# A nanobody against an Rha family transcriptional regulator

The target, an Rha family transcriptional regulator from Comamonadaceae: MRFTDWLDAEPGRNKAVAEHFGLTPSAITHWRRAVPRSRMHELHALTQGAVDFAGMLPRSRGPAAPADPDPGVD

The starting nanobody (VHH): QLQLVESGGGLVQAGGSLRLSCTASGFTYVMGWFRQGPGKEREFVASIVWKEGLSYYADSVKGRFTISRDNAKNTLYLQMNSLKSEDTAVYYCATRTRRTGSAGNPEAYDYWGKGTRVTVSS

The two are predicted to dock like this:
Amino acid sequence: MRFTDWLDAEPGRNKAVAEHFGLTPSAITHWRRAVPRSRMHELHALTQGAVDFAGMLPRSRGPAAPADPDPGVD
Amino acid sequence: QLQLVESGGGLVQAGGSLRLSCTASGFTYVMGWFRQGPGKEREFVASIVWKEGLSYYADSVKGRFTISRDNAKNTLYLQMNSLKSEDTAVYYCATRTRRTGSAGNPEAYDYWGKGTRVTVSS
């Protein structure tokens, strides 16, 4: 599944992931668009494989998508 | 001052099981288990985000070990199944009471137990 869908499946998941990495909930919110490459393997394990690597990549852009999106970082 | 007391270590045959416990005397954001084998550096085993219960495992123990907590008893557990000789180590309970630092990084943990020894005989 996609990371954003996994986050929305249960309350408190954004906060839990933030606590795991020692980051802010805002940083994890940015990951909804794209997970940083350095974090992908750890996040896959943290979600027990529910979020695959395809679900961590950017979606194709729609007409209103930002021209130059930033992935979430530490 | 936060105190951590581990128990449940011992001698077990390969393929066997043990359950470790750790009682904490105070608040924590994340708790974890680490281990140190003979002549090795301390390595991450498993962690749990205390409030939400989100768990994380080292690849070497995934599927064999289960981390859990009991909020009412302020106690952390590690259920160790299918034990191998390479699991022989002193096992440490640790807490992160600070808001920063990754749960997989031993430097993020500010309080540590004295350890409990696990020996897996072949």

The site centred on a target helix bearing K15, A16, V17, E19, H20 and F21, followed by a loop at G22, L23 and T24. Another helix supplied E42, A45 and L46. Residues are numbered sequentially along each chain, without an antibody numbering scheme.

All structures and binding changes described here were predicted by computation, and none was observed experimentally. Each mutant was compared with its parent sequence, the best nanobody up to that point, and only mutants that improved on it were carried forward.

## Around target H20 and E42

Y56->R replaced a binder tyrosine that lay against target H20, E42, A45 and L46. The predicted affinity trailed far behind that of the parent sequence. No reliable bound structure emerged. Although arginine might have paired with target E42, this partly nonpolar surface probably suited an aromatic ring better than a flexible, charged chain.

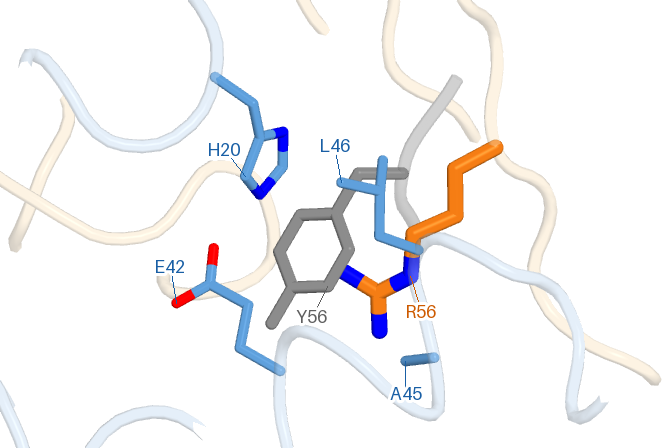
Y56->R beside target H20, E42, A45 and L46, with the old side chain gray, the new one orange and target residues blue. Each close-up shows one of several predicted models, with close polar atoms joined by dashes; the discussion ignores those that don't recur across predictions.

S102->T added a methyl group to a serine that grazed target H20, F21 and E42. Once it was introduced, the modelled interaction persisted essentially unaltered. The threonine rested on target F21 and hydrogen-bonded to E42, while binder R99 gained a hydrogen bond to the backbone of target L23. These extra contacts brought no evident advantage.

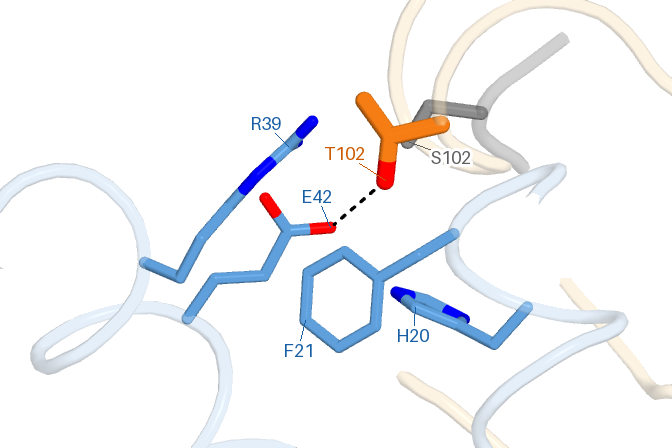
S102->T with target H20, F21, R39 and E42.

Y56->F + R96->D + G101->L + A103->T removed the hydroxyl of Y56 and altered the third binding loop. R96 had formed a salt bridge and a hydrogen bond with target E19, G101 had brushed target H20, F21 and G22, and A103 had lain against target H20, bonded backbone to backbone. The binding outlook was predicted to be negative, and the pose was uncertain. An aspartate facing target E19 was a plausible source of repulsion, though no mutation was isolated.

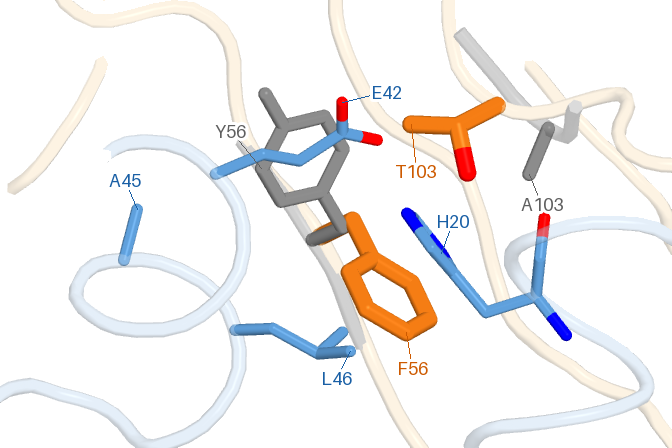
Y56->F + A103->T laid onto the parent's pose, with target H20, E42, A45 and L46.

## Target E19 and the loop at G22

T100->N changed a threonine at the fringe of the site, just reaching target G22. The computed consequence for complex formation was a gain, and this mutant became the parent sequence. The asparagine made no lasting target contact. However, binder R96 gained a hydrogen bond to the backbone of target H20 and binder R99 settled on target G22, while binder Y29 eased away from target E19. The benefit was probably indirect, through the shape of the binding loop.

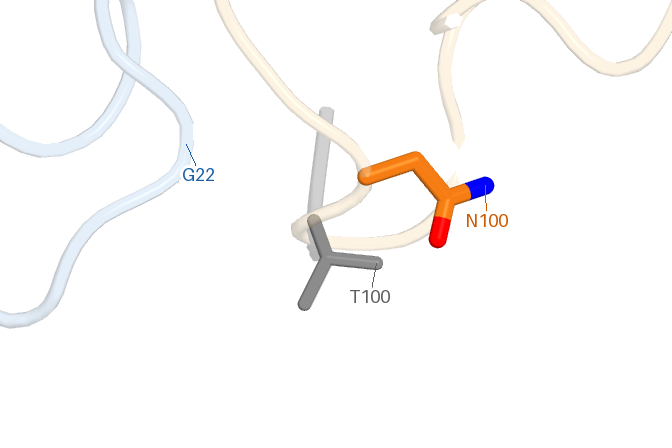
T100->N near target G22.

Y29->L + Y56->F + R99->I + G101->M altered the ring at 56, two marginal contacts at 29 and 101, and an arginine lying along target G22, L23 and T24. The expected affinity fell below that of the parent sequence. F56 kept the tyrosine's partners, and L29 and M101 stayed marginal, but I99 only skimmed target G22. Binder N100 gained a backbone hydrogen bond to that glycine, and binder E52 left target K15. Losing the arginine's reach was one possible cause.

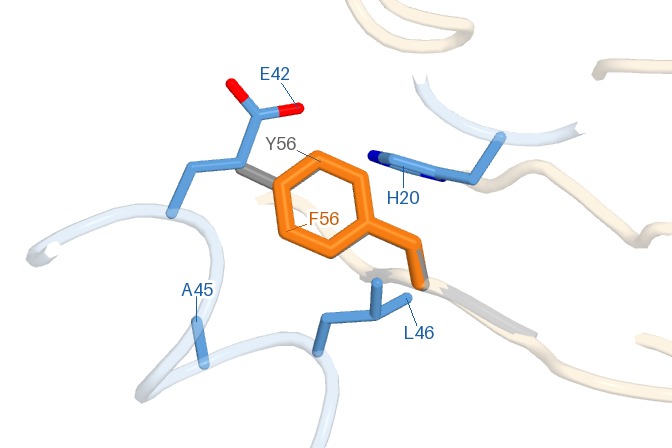
Y56->F with target H20, E42, A45 and L46.

Y29->R + V49->L + S102->Y + A103->G involved residues along the central target helix. Y29 had grazed target E19, V49 had sat on A16, E19 and H20, S102 had met F21 and hydrogen-bonded to E42, and A103 had held H20. With these mutations, the predicted interaction weakened greatly. The complex could not be placed with confidence. Larger side chains at 49 and 102 may have crowded the helix, but their effects could not be separated from the rest.

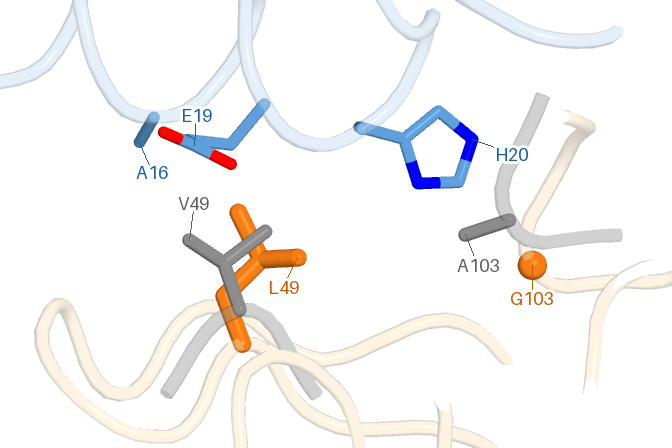
V49->L + A103->G with target A16, E19 and H20.

V30->A trimmed a valine that made only glancing contact with target E19. The computed outlook for binding was strongly negative, with no dependable pose. So slight a contact did not explain the loss; the valine may instead have supported the nanobody's own loops.

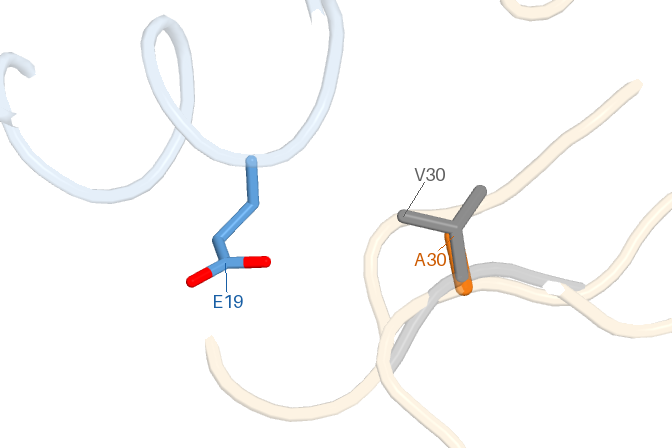
V30->A laid onto the parent's pose, near target E19.

## The surface from target K15 to L46

L54->Y exchanged a leucine nestled against target A16, V17 and L46. The predicted consequence was a large loss of binding, and the bound arrangement was unresolved. These aliphatic target residues probably formed a patch that fitted leucine but could not accommodate a longer, rigid ring with a polar tip.

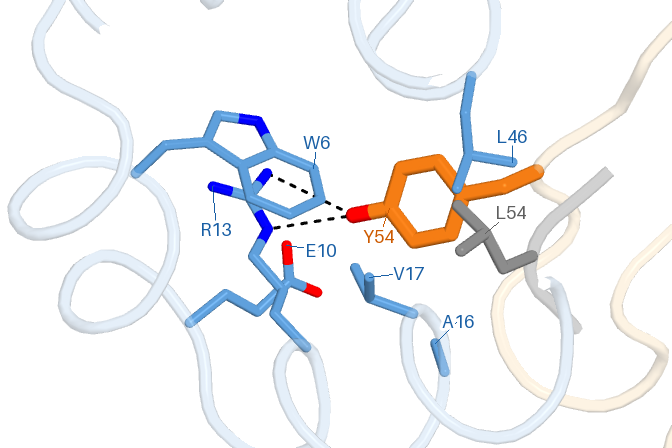
L54->Y among target W6, E10, R13, A16, V17 and L46.

Y56->S removed the ring spanning target H20, E42, A45 and L46. The modelled affinity trailed that of the parent sequence. Serine retained only the contact with L46. Together with the arginine mutant, this suggested that position 56 contributed through broad coverage of both helices.

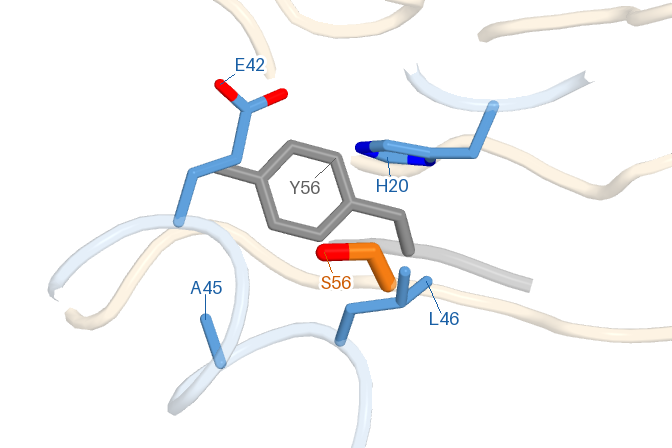
Y56->S with target H20, E42, A45 and L46.

E52->Y replaced a glutamate resting against target K15 and A16. Once it was introduced, the computed interaction weakened sharply. No trustworthy pose was available to show why. Loss of a negative charge near K15, or a poor fit of the ring in this particular parent, could have contributed.

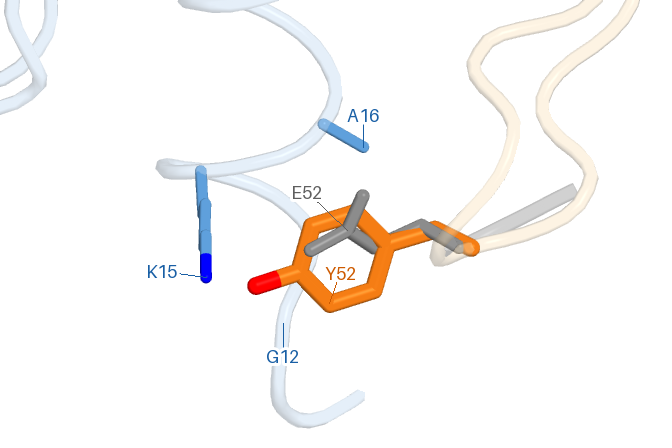
E52->Y laid onto the parent's pose, with target G12, K15 and A16.

## Polar contacts along the helix and loop

R99->Y substituted a ring for the arginine that ran along target G22, L23 and T24. The predicted binding outlook was unfavorable. The tyrosine scarcely reached G22, binder E52 shifted from target K15 to G12, and binder S102 lost its packing against target F21. Like isoleucine, tyrosine seemed unable to follow the target loop as the long, flexible arginine had.

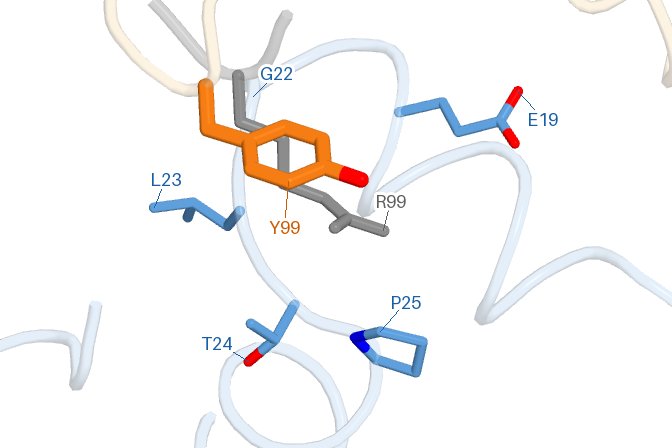
R99->Y with target E19, G22, L23, T24 and P25.

Y29->N + V30->N + R96->N + A103->T changed two residues bordering target E19, the arginine that hydrogen-bonded to the backbone of target E19 and H20, and the alanine against H20. The modelled result for complex formation was a large loss, with no convincing structure. Asparagine was probably too short to replace R96, although position 30 had already proved sensitive on its own.

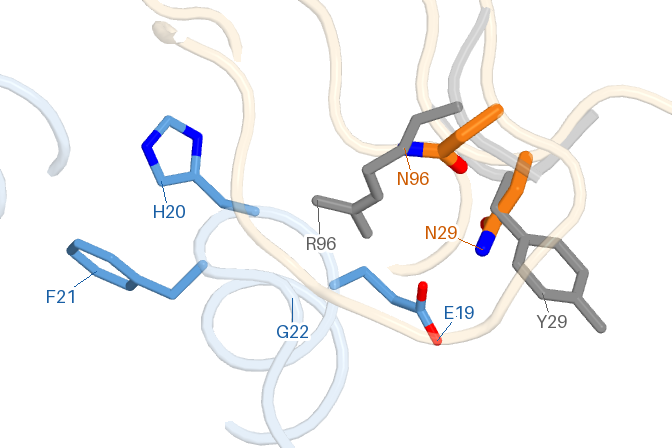
R96->N + Y29->N laid onto the parent's pose, with target E19, H20, F21 and G22.

S102->D put a carboxylate in place of the hydroxyl that hydrogen-bonded to target E42, beside F21. The expected affinity fell far short of that of the parent sequence. The pose was undetermined, but repulsion from E42 was a reasonable inference. Serine and the tolerated threonine could both donate a hydrogen bond to glutamate, whereas a charged aspartate side chain could not.

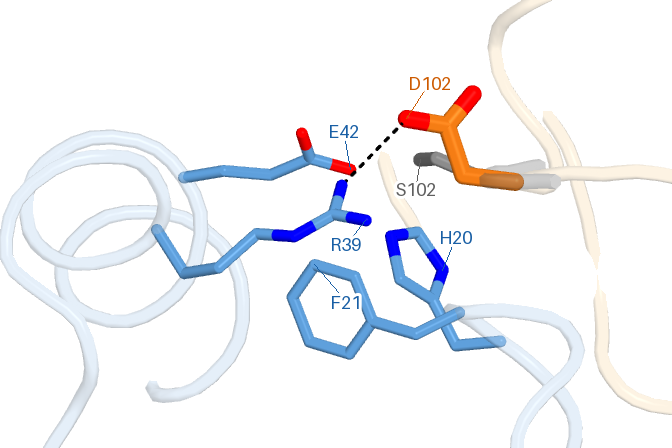
S102->D with target H20, F21, R39 and E42.

Y29->R, this time alone, replaced the tyrosine that lightly touched target E19. Once it was introduced, the predicted interaction strengthened, and the mutant became the parent sequence. The arginine lay against E19 and formed a salt bridge with it. Charge pairing may have helped, as may the removal of a poorly engaged ring.

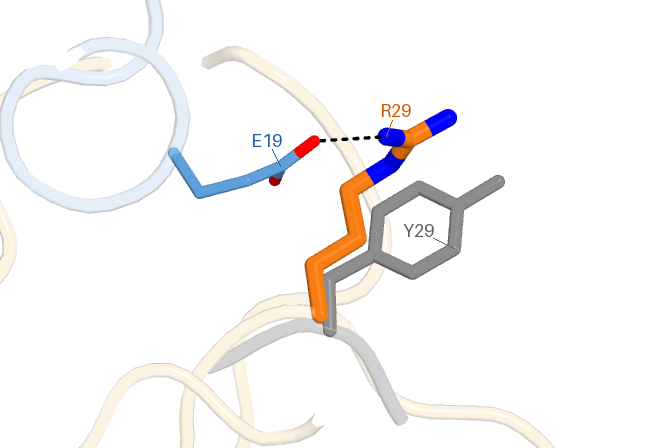
Y29->R beside target E19.

## The face from target G12 to H20

T28->P + V49->L + E52->Y + A103->G changed a threonine without stable target contact, the valine on target A16, E19 and H20, the glutamate on target K15 and A16, and the alanine on target H20. The computed binding outlook was strongly negative, and no pose could be assigned reliably. V49->L + A103->G had now appeared in two heavily penalized mutants, but E52->Y had also been costly alone, so the cause remained open.

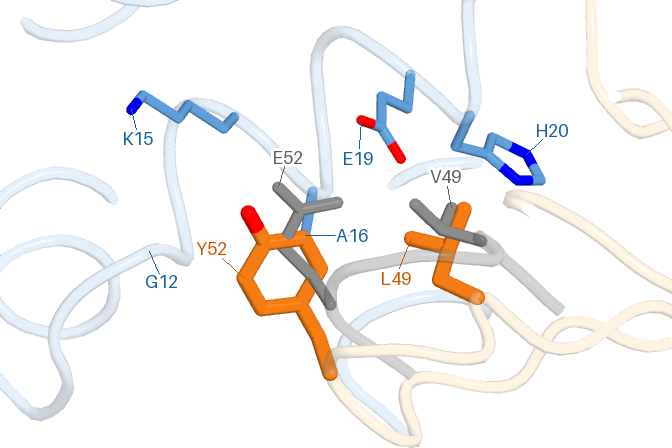
E52->Y + V49->L with target G12, K15, A16, E19 and H20.

V49->Y enlarged the valine seated on target A16, E19 and H20. The predicted effect on complex formation was a severe loss. No well-defined complex resulted. The valine probably occupied a tight space against the helix, where a bulky ring would have held the partners apart.

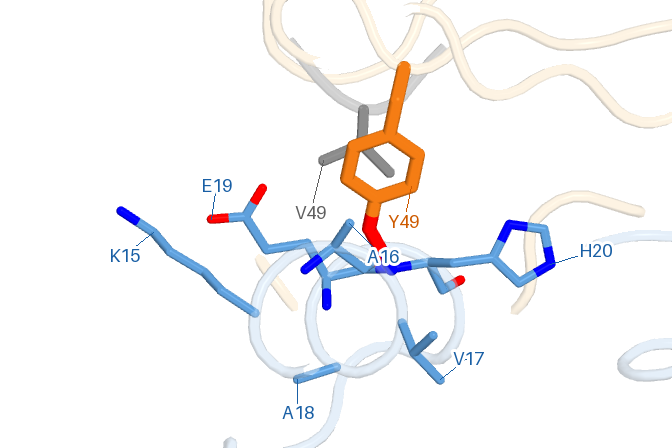
V49->Y with target K15, A16, V17, A18, E19 and H20.

E52->Y + S55->A + N100->T + P106->E replaced the glutamate on target K15 and A16, a serine grazing target L46, and two residues with no persistent target contact. The modelled affinity exceeded that of the parent sequence, and all four mutations were carried forward, restoring the original threonine at 100. Y52 covered target G12 as well as K15 and A16, while A55 stayed marginal and T100 and E106 made no steady contact. Binder R29 and V30 lost packing against target E19, although the R29 salt bridge survived.

E52->Y had been strongly disfavored alone, so its effect apparently depended on the surrounding sequence. The accompanying mutations may have helped to seat the ring, but the contacts did not reveal how.

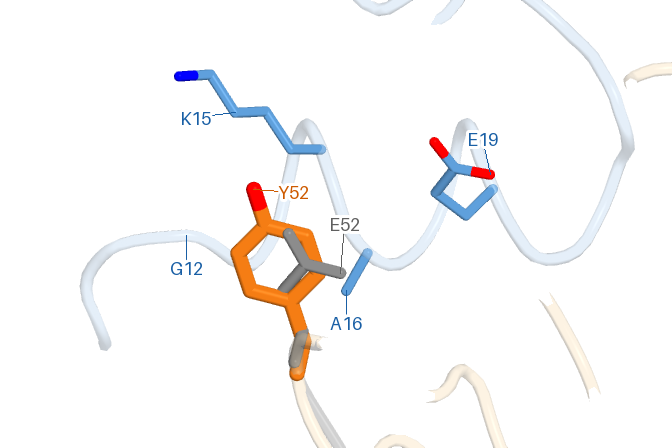
E52->Y with target G12, K15, A16 and E19.

R29->L removed the arginine that formed a salt bridge with target E19. The computed interaction remained about as strong, and the parent sequence was retained. Leucine hardly reached E19, while binder S102 gained packing against target F21. The salt bridge thus seemed dispensable in this background, and the earlier gain at 29 may have owed something to losing tyrosine.

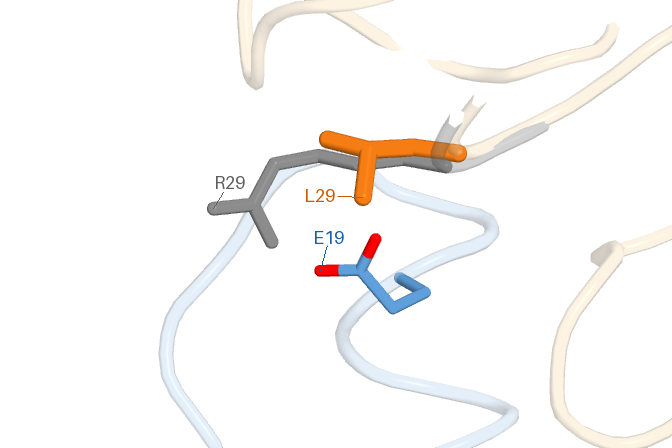
R29->L beside target E19.

Y52->L exchanged the ring covering target G12, K15 and A16 for a smaller aliphatic group. The binding outlook was predicted to be negative. Leucine kept K15 and A16 but lost G12, and added packing of binder S102 on target F21 did not make up the difference. Because glycine leaves its backbone exposed, G12 probably offered a surface that the longer, flat ring could cover.

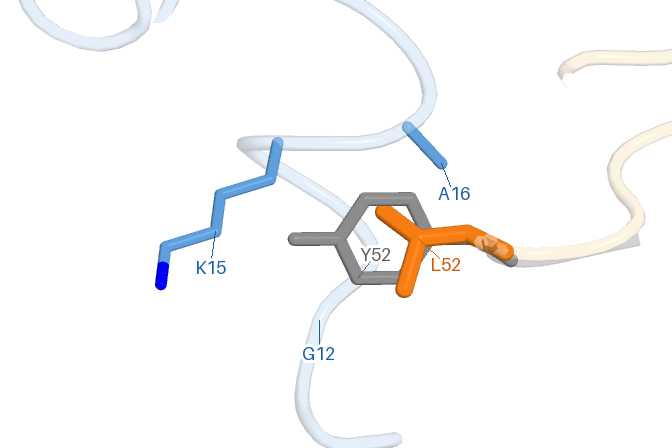
Y52->L with target G12, K15 and A16.

## The whole interface

The best design carried Y29->R + E52->Y + S55->A + P106->E. Its interface was modelled with confidence, and its predicted binding was far better than that of the starting nanobody.

Its sequence: QLQLVESGGGLVQAGGSLRLSCTASGFTRVMGWFRQGPGKEREFVASIVWKYGLAYYADSVKGRFTISRDNAKNTLYLQMNSLKSEDTAVYYCATRTRRTGSAGNEEAYDYWGKGTRVTVSS

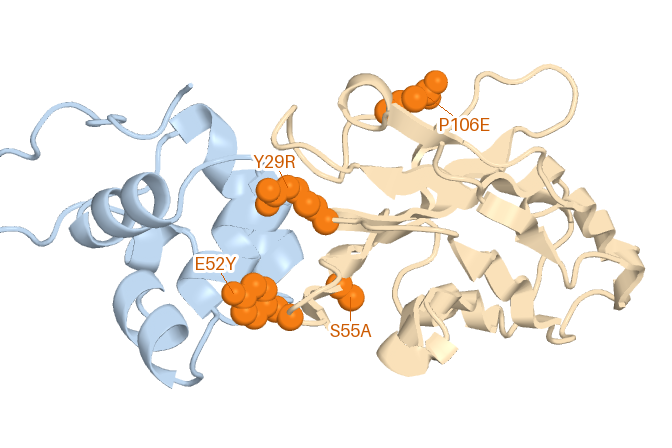
The final complex, with the target pale blue, the binder pale orange and side chains that differ from the start as orange spheres.

The predictions favored a closely fitted nonpolar core on the binder: a compact valine at 49 against target E19 and H20, leucine at 54 on target A16, V17 and L46, and tyrosine at 56 spanning both helices. Around it, they favored long, positive arginines at 96 and 99, which reached target E19 and the nearby backbone, and a small hydroxyl residue at 102 for target E42. Alanine at 103 bonded through its backbone to target H20, although it was never varied alone. Tyrosine at 52 extended coverage to target G12 but was favored only in a suitable sequence context, and position 29 accepted arginine or leucine.

The predictions argued against bulky rings at binder positions 49 and 54, a small or charged residue at 56, replacement of R99, and negative charge at 102 and possibly 96. They also favored keeping V30, despite its scant contact with the target.